Client: The target is a bacterial cyclase, with this sequence: MENAREKMVIGATPAQCYEVAAAFEDYPAWAQDIKEVLIGSRDESGRPVEVTFRAGAFGRTTSYTLRYDYTQAPKVLSWVQIAGDITSRLDGVYLFESDDLNQTQVTYELTVELAVPIPGFVKRRAEVRIVHAALRDLKDRVESVSRARSAVPK

The starting minibinder is: EDFEEVMENFSQAFLILADIAERMLEEEEEGEDEEEPLTPEEREQIIEIIGYKRAMTRVLRAYYEDGEDVTEEFNRLRRRIYALLSRD

Modelled complex:
Amino acid sequence: MENAREKMVIGATPAQCYEVAAAFEDYPAWAQDIKEVLIGSRDESGRPVEVTFRAGAFGRTTSYTLRYDYTQAPKVLSWVQIAGDITSRLDGVYLFESDDLNQTQVTYELTVELAVPIPGFVKRRAEVRIVHAALRDLKDRVESVSRARSAVPK
Amino acid sequence: EDFEEVMENFSQAFLILADIAERMLEEEEEGEDEEEPLTPEEREQIIEIIGYKRAMTRVLRAYYEDGEDVTEEFNRLRRRIYALLSRD
């Protein structure tokens, strides 16, 4: 297996999931390892295109800049890394598909490369763990926001 | 300037990799759930990676704290690390 890929069911609509996933400036409040987010550029609609993240892992910090693609919103949110201090690749995609219960099956795929070769078994393990943690945090955040909306008057 | 940038980029990427590898071994030893068990060869490679973590830390200390010229030592260490990481 070359890339990590994981699915989770999130109790919200695809649009709600997408909105949370693209609200990058909120990430430090809920995404476990993200310390800071800076918007570097926006498209004509005002959507962040180049976004710089500062993240922590194993007592070290890393910084990387991702370029986002909104052409298939709200079904697909994808990105490629355009800069990074330690990573050479952090390309990924979220796919948001409605299920039969008006929930969303979210698929997340991520490719990780460093400035040094990564042994395949280490790469696989790291990618799986990063993807799982990211999906768990996203699910918790989206469902929390969704519950607050559903609690508004009947 | 270029040397310091090359050294910093390589060393920080390797140290993150080494931390990940060390965590994998610790989790296996603690009996925590993992998706796949490590093979003897994979475990041996992790142990070697952890060993090089100490060597790299020493080189960085010599450069940044002691002001030593570490060019030859760093390049030798980088070659050994690269060979280890490219084995599979």

Consultant: All structures and effects on binding here are predictions, computed from modelled interfaces rather than measured.

Client: What happens on changing the binder's leucine 85 to methionine?

Consultant: Predicted binding is much weaker, so leucine stays. In the third helix, Leu85 rests against the target's Val116, Pro117 and Pro119. Methionine trades Val116 for Ile118, and the binder's Leu17 slips off the target's Pro119 and Val122 toward Leu114 and Ile118. The branched leucine probably seats this hydrophobic loop better.

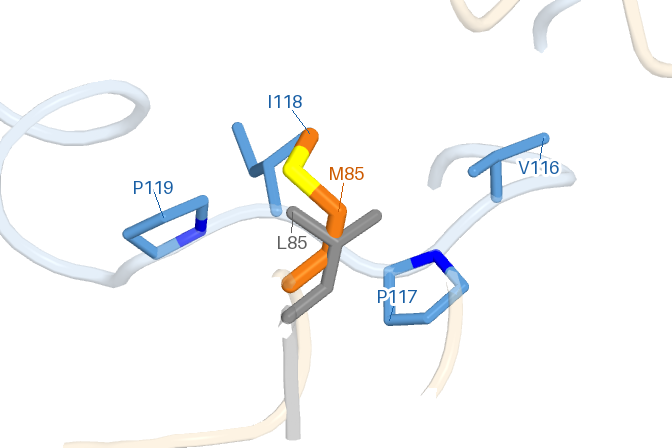
Leucine 85 to methionine beside the target's Val116 to Pro119, with the old side chain gray, the new one orange and target residues blue. These views use one predicted model apiece and draw its polar contacts as dashes; some don't hold up in repeat predictions, and the text doesn't count them.

Client: And isoleucine 20 to methionine, in the first helix?

Consultant: The prediction is essentially unchanged, and isoleucine stays. Ile20 touches the target's Phe58 and Ala126, while methionine, also hydrophobic, keeps only Phe58.

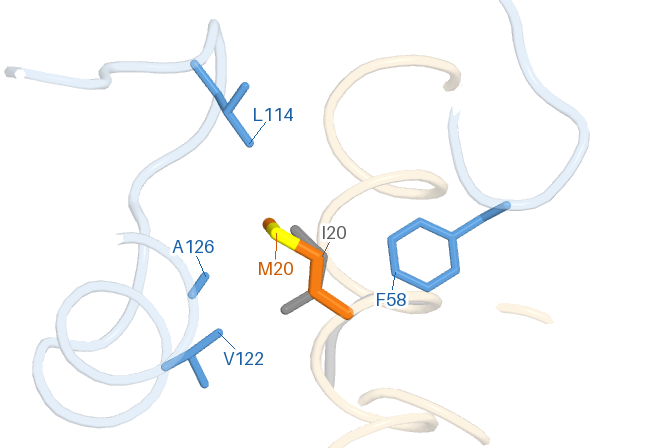
Isoleucine 20 to methionine, with the target's Phe58, Leu114, Val122 and Ala126.

Client: What about asparagine 9 to arginine?

Consultant: That is predicted to boost binding, and it enters the working design. Asn9, in the first helix, only grazes the target's Asp85. Arginine hydrogen-bonds to the backbone of the target's Gly84 and Asp85 and lies against Asp85 and Ala115. Its long reach and hydrogen-bond donors likely explain the gain.

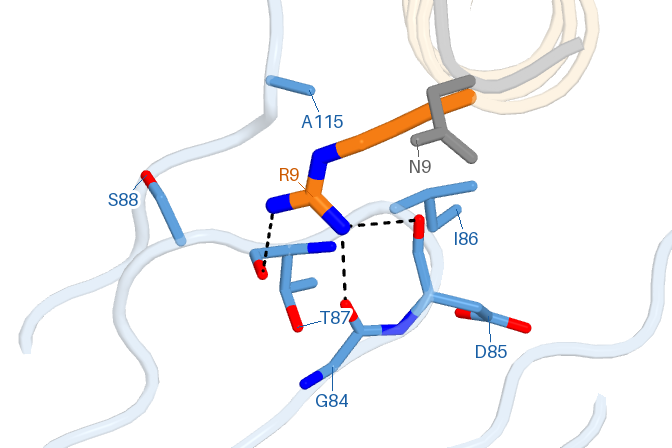
Asparagine 9 to arginine, with the target's Gly84 to Ser88 and Ala115.

Client: With Arg9 in place, how does isoleucine 20 to methionine fare?

Consultant: It comes out level again and is not kept. Here isoleucine contacts the target's Ala126 and methionine contacts Phe58, apparently an even trade.

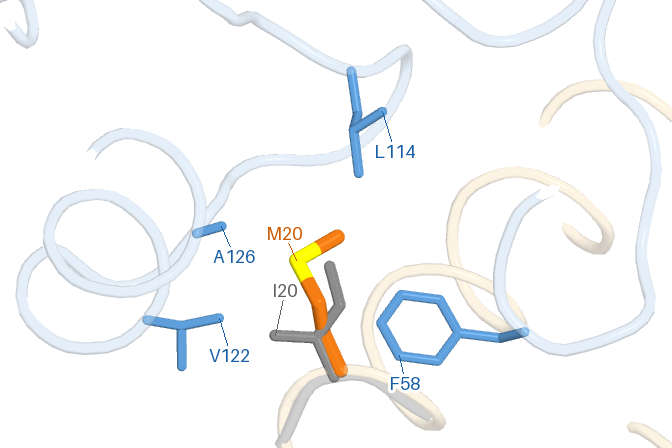
Isoleucine 20 to methionine, near the target's Phe58, Leu114, Val122 and Ala126.

Client: How about alanine 13 to glycine?

Consultant: The calculation disfavors it. Ala13 fits against the target's Ala115 and Val116, whereas glycine only brushes Ile86, Leu114 and Val116. Removing the methyl group probably loosens the packing, and glycine also tends to destabilize helices.

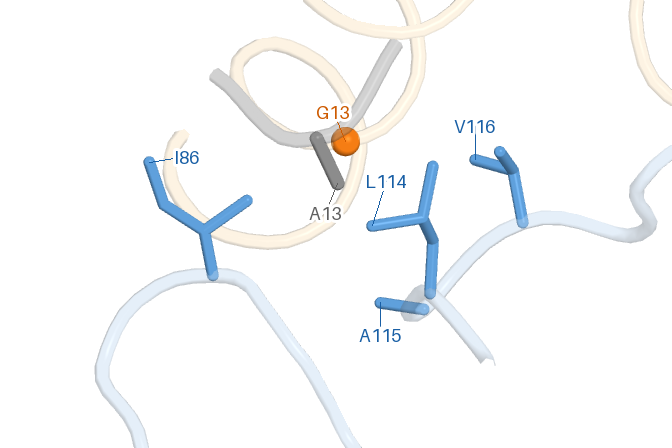
Alanine 13 to glycine, with the target's Ile86, Leu114, Ala115 and Val116.

Client: And alanine 13 to valine?

Consultant: This variant comes out far behind in the prediction. Valine reaches the target's Ile86 and Leu114 and keeps Val116, but loses Ala115. The binder's Arg9 also lets go of the target's Gly84 and Ala115, and Ile20 leaves Ala126. The extra bulk seems to displace the helix, so Ala13 stays.

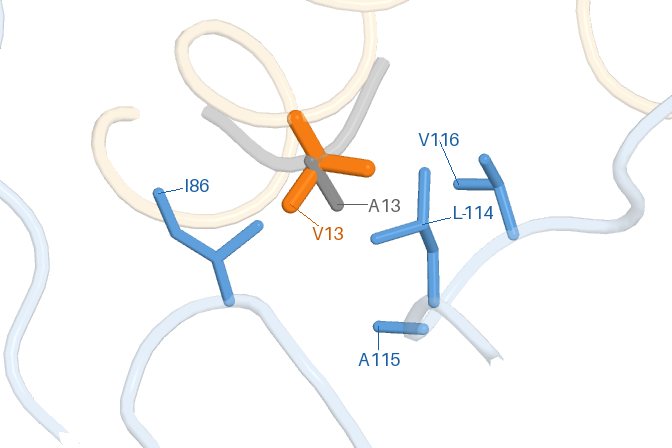
Alanine 13 to valine, among the target's Ile86, Leu114, Ala115 and Val116.

Client: What does glutamate 27 to glutamine do?

Consultant: Predicted binding hardly moves, and glutamate stays. Its salt bridges from the first helix to the target's Arg125 and Arg129 give way to a hydrogen bond with Arg129. A neutral polar partner appears sufficient here.

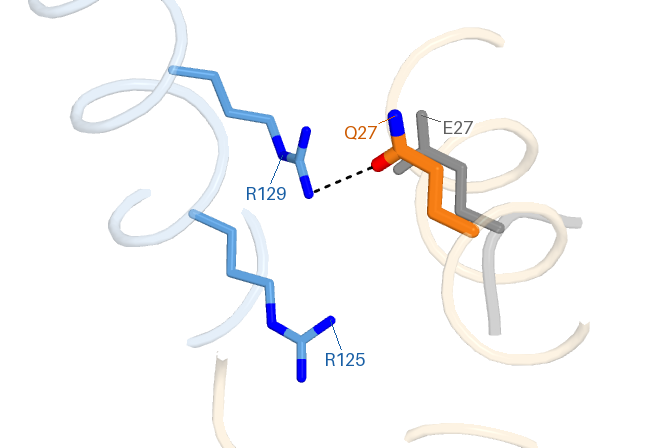
Glutamate 27 to glutamine, with the target's Arg125 and Arg129.

Client: Suppose we combine isoleucine 16 to leucine, aspartate 33 to serine, glutamate 35 to glutamine and leucine 38 to phenylalanine?

Consultant: The calculation favors this variant, and all four edits join the working design. Leu16 keeps isoleucine's contacts with the target's Arg60 and Ile86. In the binder's loop, position 33 makes no lasting contact either way, and Gln35 stays against the target's Arg125 without the former salt bridge. Phe38 keeps the target's Phe121 and adds Arg125, while the binder's Met24 shifts from Phe121 toward Ala126 and Arg129. An aromatic ring suits both phenylalanine and arginine neighbors, which may help, but no single edit can be credited.

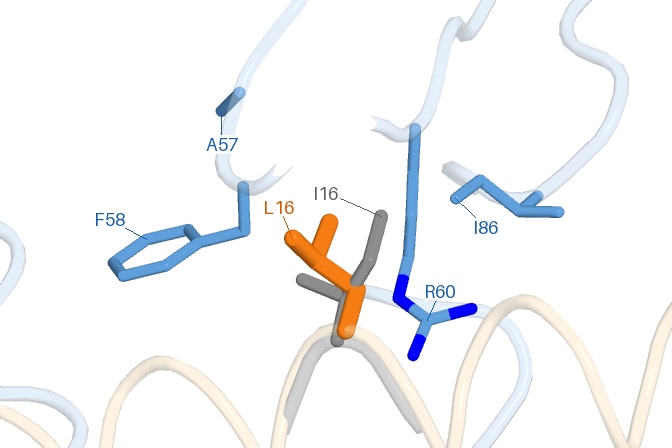
Isoleucine 16 to leucine, with the target's Ala57, Phe58, Arg60 and Ile86.

Client: What of arginine 9 to histidine, aspartate 19 to phenylalanine, methionine 24 to glutamine and isoleucine 46 to arginine?

Consultant: Together they are predicted to diminish binding sharply and are not kept. His9 loses arginine's backbone hydrogen bonds, and Phe19 gives up the salt bridge to the target's Arg60. Gln24 hydrogen-bonds to the backbone of the target's Val122 but leaves Ala126 and Arg129. Arg46, in the second helix, bonds to the backbone of the target's Phe121, yet brings positive charge close to Arg125. Any of these could contribute.

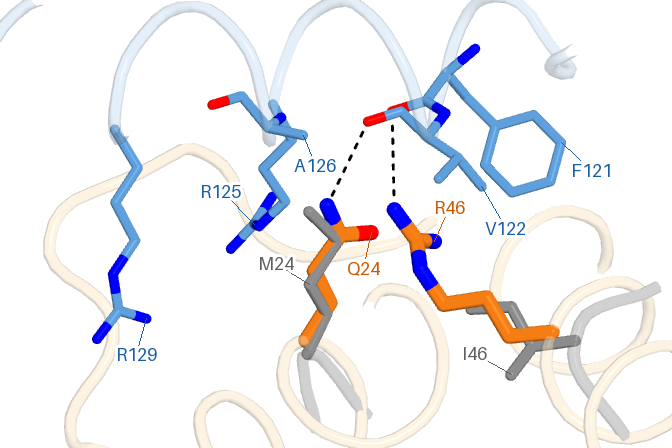
Methionine 24 to glutamine and isoleucine 46 to arginine, with the target's Phe121, Val122, Arg125, Ala126 and Arg129.

Client: And phenylalanine 10 to methionine, phenylalanine 38 to tyrosine, glutamine 45 to glutamate and isoleucine 46 to arginine?

Consultant: The calculation strongly disfavors that set, and it is dropped. No reliable bound arrangement emerges, so new contacts cannot explain the result. In the working design, Phe10 covers the target's Val116, and the other three residues all meet Phe121. Adding polarity and charge around that ring may be costly.

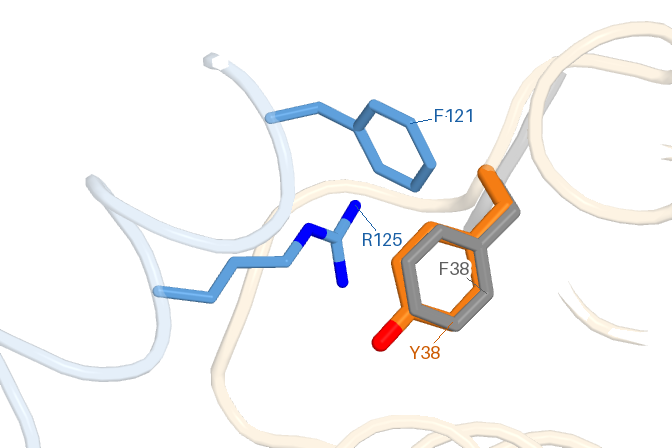
Phenylalanine 38 to tyrosine, with the variant overlaid on the earlier design's pose, beside the target's Phe121 and Arg125.

Client: How does methionine 24 to phenylalanine compare?

Consultant: It is about even in the prediction, so methionine remains. Both lie against the target's Val122, Arg125, Ala126 and Arg129, suggesting room for either large hydrophobic side chain.

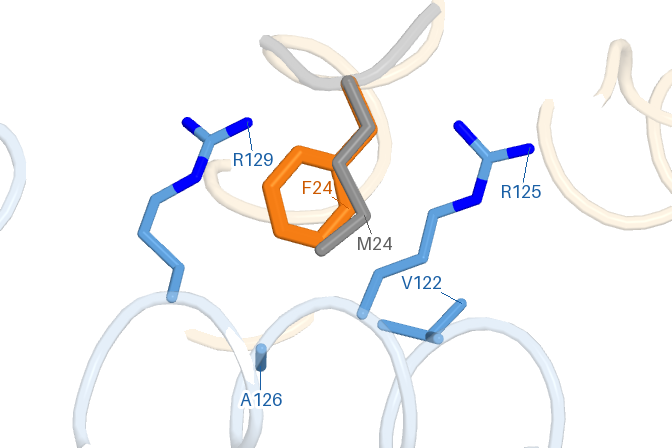
Methionine 24 to phenylalanine, with the target's Val122, Arg125, Ala126 and Arg129.

Client: What about phenylalanine 10 to tyrosine, leucine 16 to glutamine, aspartate 19 to tyrosine and arginine 23 to methionine?

Consultant: Predicted binding is far weaker, and the working design stands. Tyr10 still meets the target's Val116, and Tyr19 and Met23 still meet Phe58. Gln16 adds a hydrogen bond to the target's Arg60 but sets a polar group against Ile86, and Tyr19 forfeits the Arg60 salt bridge. Those two changes are plausible causes, though neither is isolated.

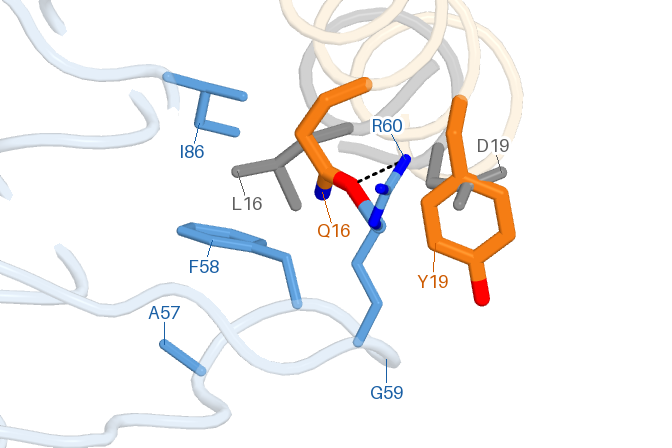
Leucine 16 to glutamine and aspartate 19 to tyrosine, with the target's Ala57 to Arg60 and Ile86.

Client: And glutamine 12 to glutamate?

Consultant: The calculation is indifferent, and glutamine stays. Gln12 just skims the target's Arg60 and Ile86, and glutamate skims only Ile86. The added charge finds no salt bridge, which may be why it gains nothing.

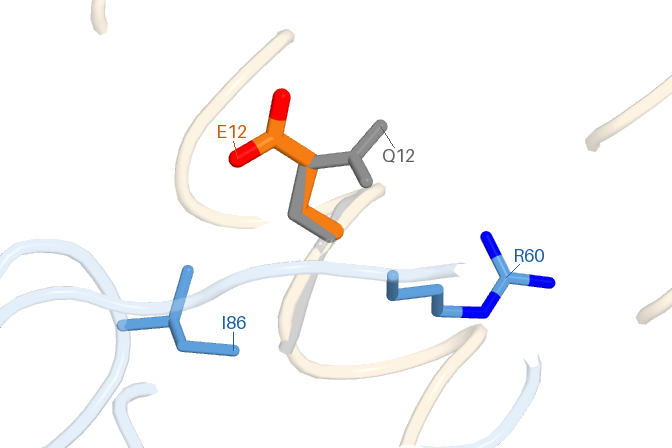
Glutamine 12 to glutamate, with the target's Arg60 and Ile86.

Client: What comes of arginine 9 to tyrosine, leucine 15 to glutamine, methionine 24 to glutamine and glutamine 45 to isoleucine?

Consultant: The variant falls far behind in the prediction and is set aside. Tyr9 keeps the target's Ala115 but loses the bonds to Gly84 and Asp85. Gln15 largely withdraws from the target's Arg60, Gln24 again trades Ala126 and Arg129 for a backbone bond to Val122, and Ile45 holds Phe121 without Pro119. Losing Arg9 probably matters, given its earlier benefit, but the effects cannot be separated.

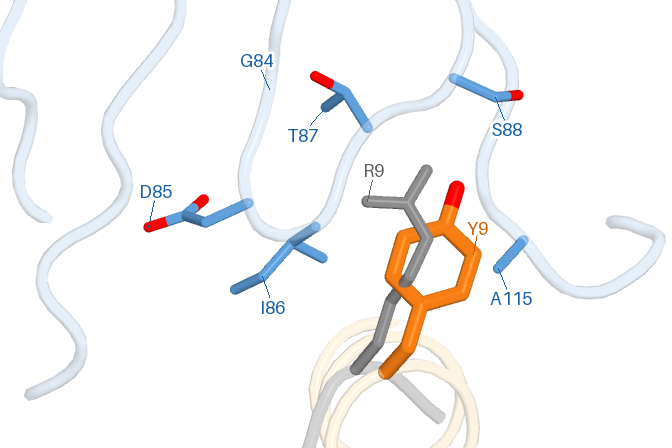
Arginine 9 to tyrosine, with the target's Gly84 to Ser88 and Ala115.

Client: How about glutamine 12 to histidine, glutamate 27 to aspartate, phenylalanine 38 to valine and glutamate 42 to tyrosine?

Consultant: They are predicted to diminish binding, so none is adopted. His12 stays peripheral, Asp27 preserves the salt bridge to the target's Arg129, and Tyr42 meets Phe121 as glutamate does. The small Val38 loses the target's Phe121 and scarcely reaches Arg125, while the binder's Met24 moves back toward Phe121. The missing ring is a plausible cause, though it is not tested alone.

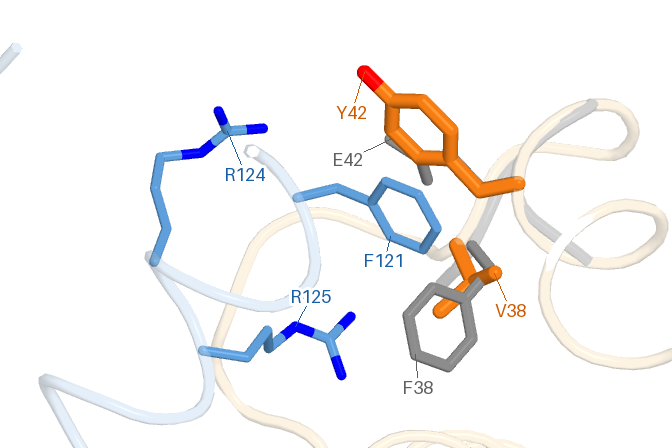
Glutamate 42 to tyrosine and phenylalanine 38 to valine, with the target's Phe121, Arg124 and Arg125.

Client: And glutamate 36 to proline?

Consultant: Predicted binding is much the same, and glutamate stays. This loop residue hydrogen-bonds to the target's Arg125 through its backbone, and proline preserves that bond, so the side chain seems to matter little.

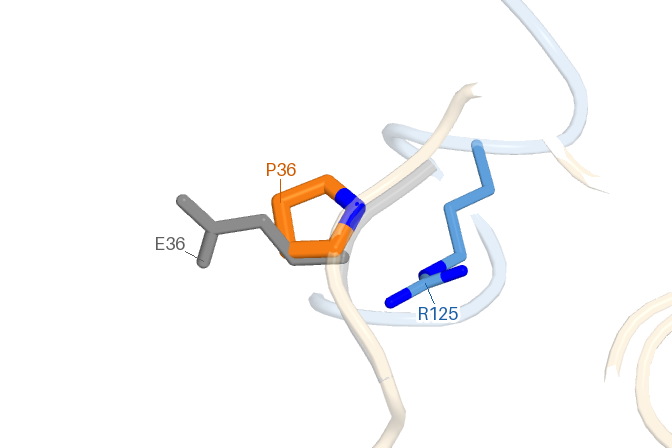
Glutamate 36 to proline, with the target's Arg125.

Client: Which design is best overall?

Consultant: The working design carrying Arg9, Leu16, Ser33, Gln35 and Phe38. Its predicted binding is far stronger than the starting design's, and its interface is modelled with confidence. Its sequence is: EDFEEVMERFSQAFLLLADIAERMLEEEEEGESEQEPFTPEEREQIIEIIGYKRAMTRVLRAYYEDGEDVTEEFNRLRRRIYALLSRD

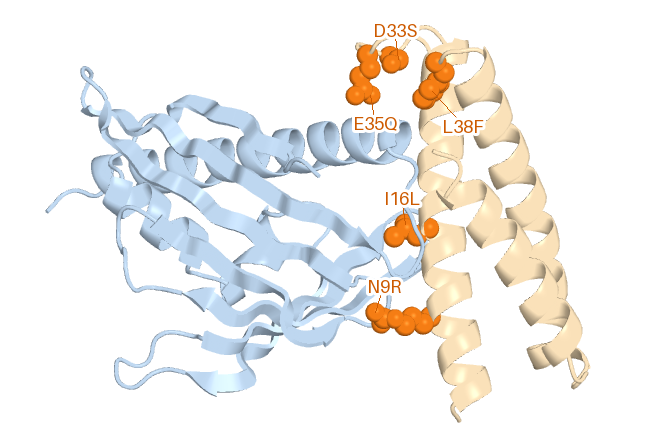
The final complex, with the target pale blue, the binder pale orange and side chains that differ from the start as orange spheres.

Client: So what does this target want from a binder?

Consultant: The predictions favor closely fitted hydrophobic packing along the target's Ala115 to Val122, supplied by the binder's Phe10, Ala13, Leu17, Ile46, Tyr82 and Leu85. Single edits support alanine at 13, leucine at 85, and arginine at 9 to reach the backbone of the target's Gly84 and Asp85. Position 20 accepts isoleucine or methionine, 24 methionine or phenylalanine, and 27 glutamate or glutamine, while 12 and 36 look tolerant.

Less certainly, because the evidence comes from combined edits, the predictions favor leucine at 16, aspartate at 19 opposite the target's Arg60, and phenylalanine at 38 against its Phe121 and Arg125. They disfavor glycine or valine at 13 and methionine at 85, as well as combinations that remove Arg9, make positions 16 or 24 polar, or put arginine at 46 near the target's Arg125.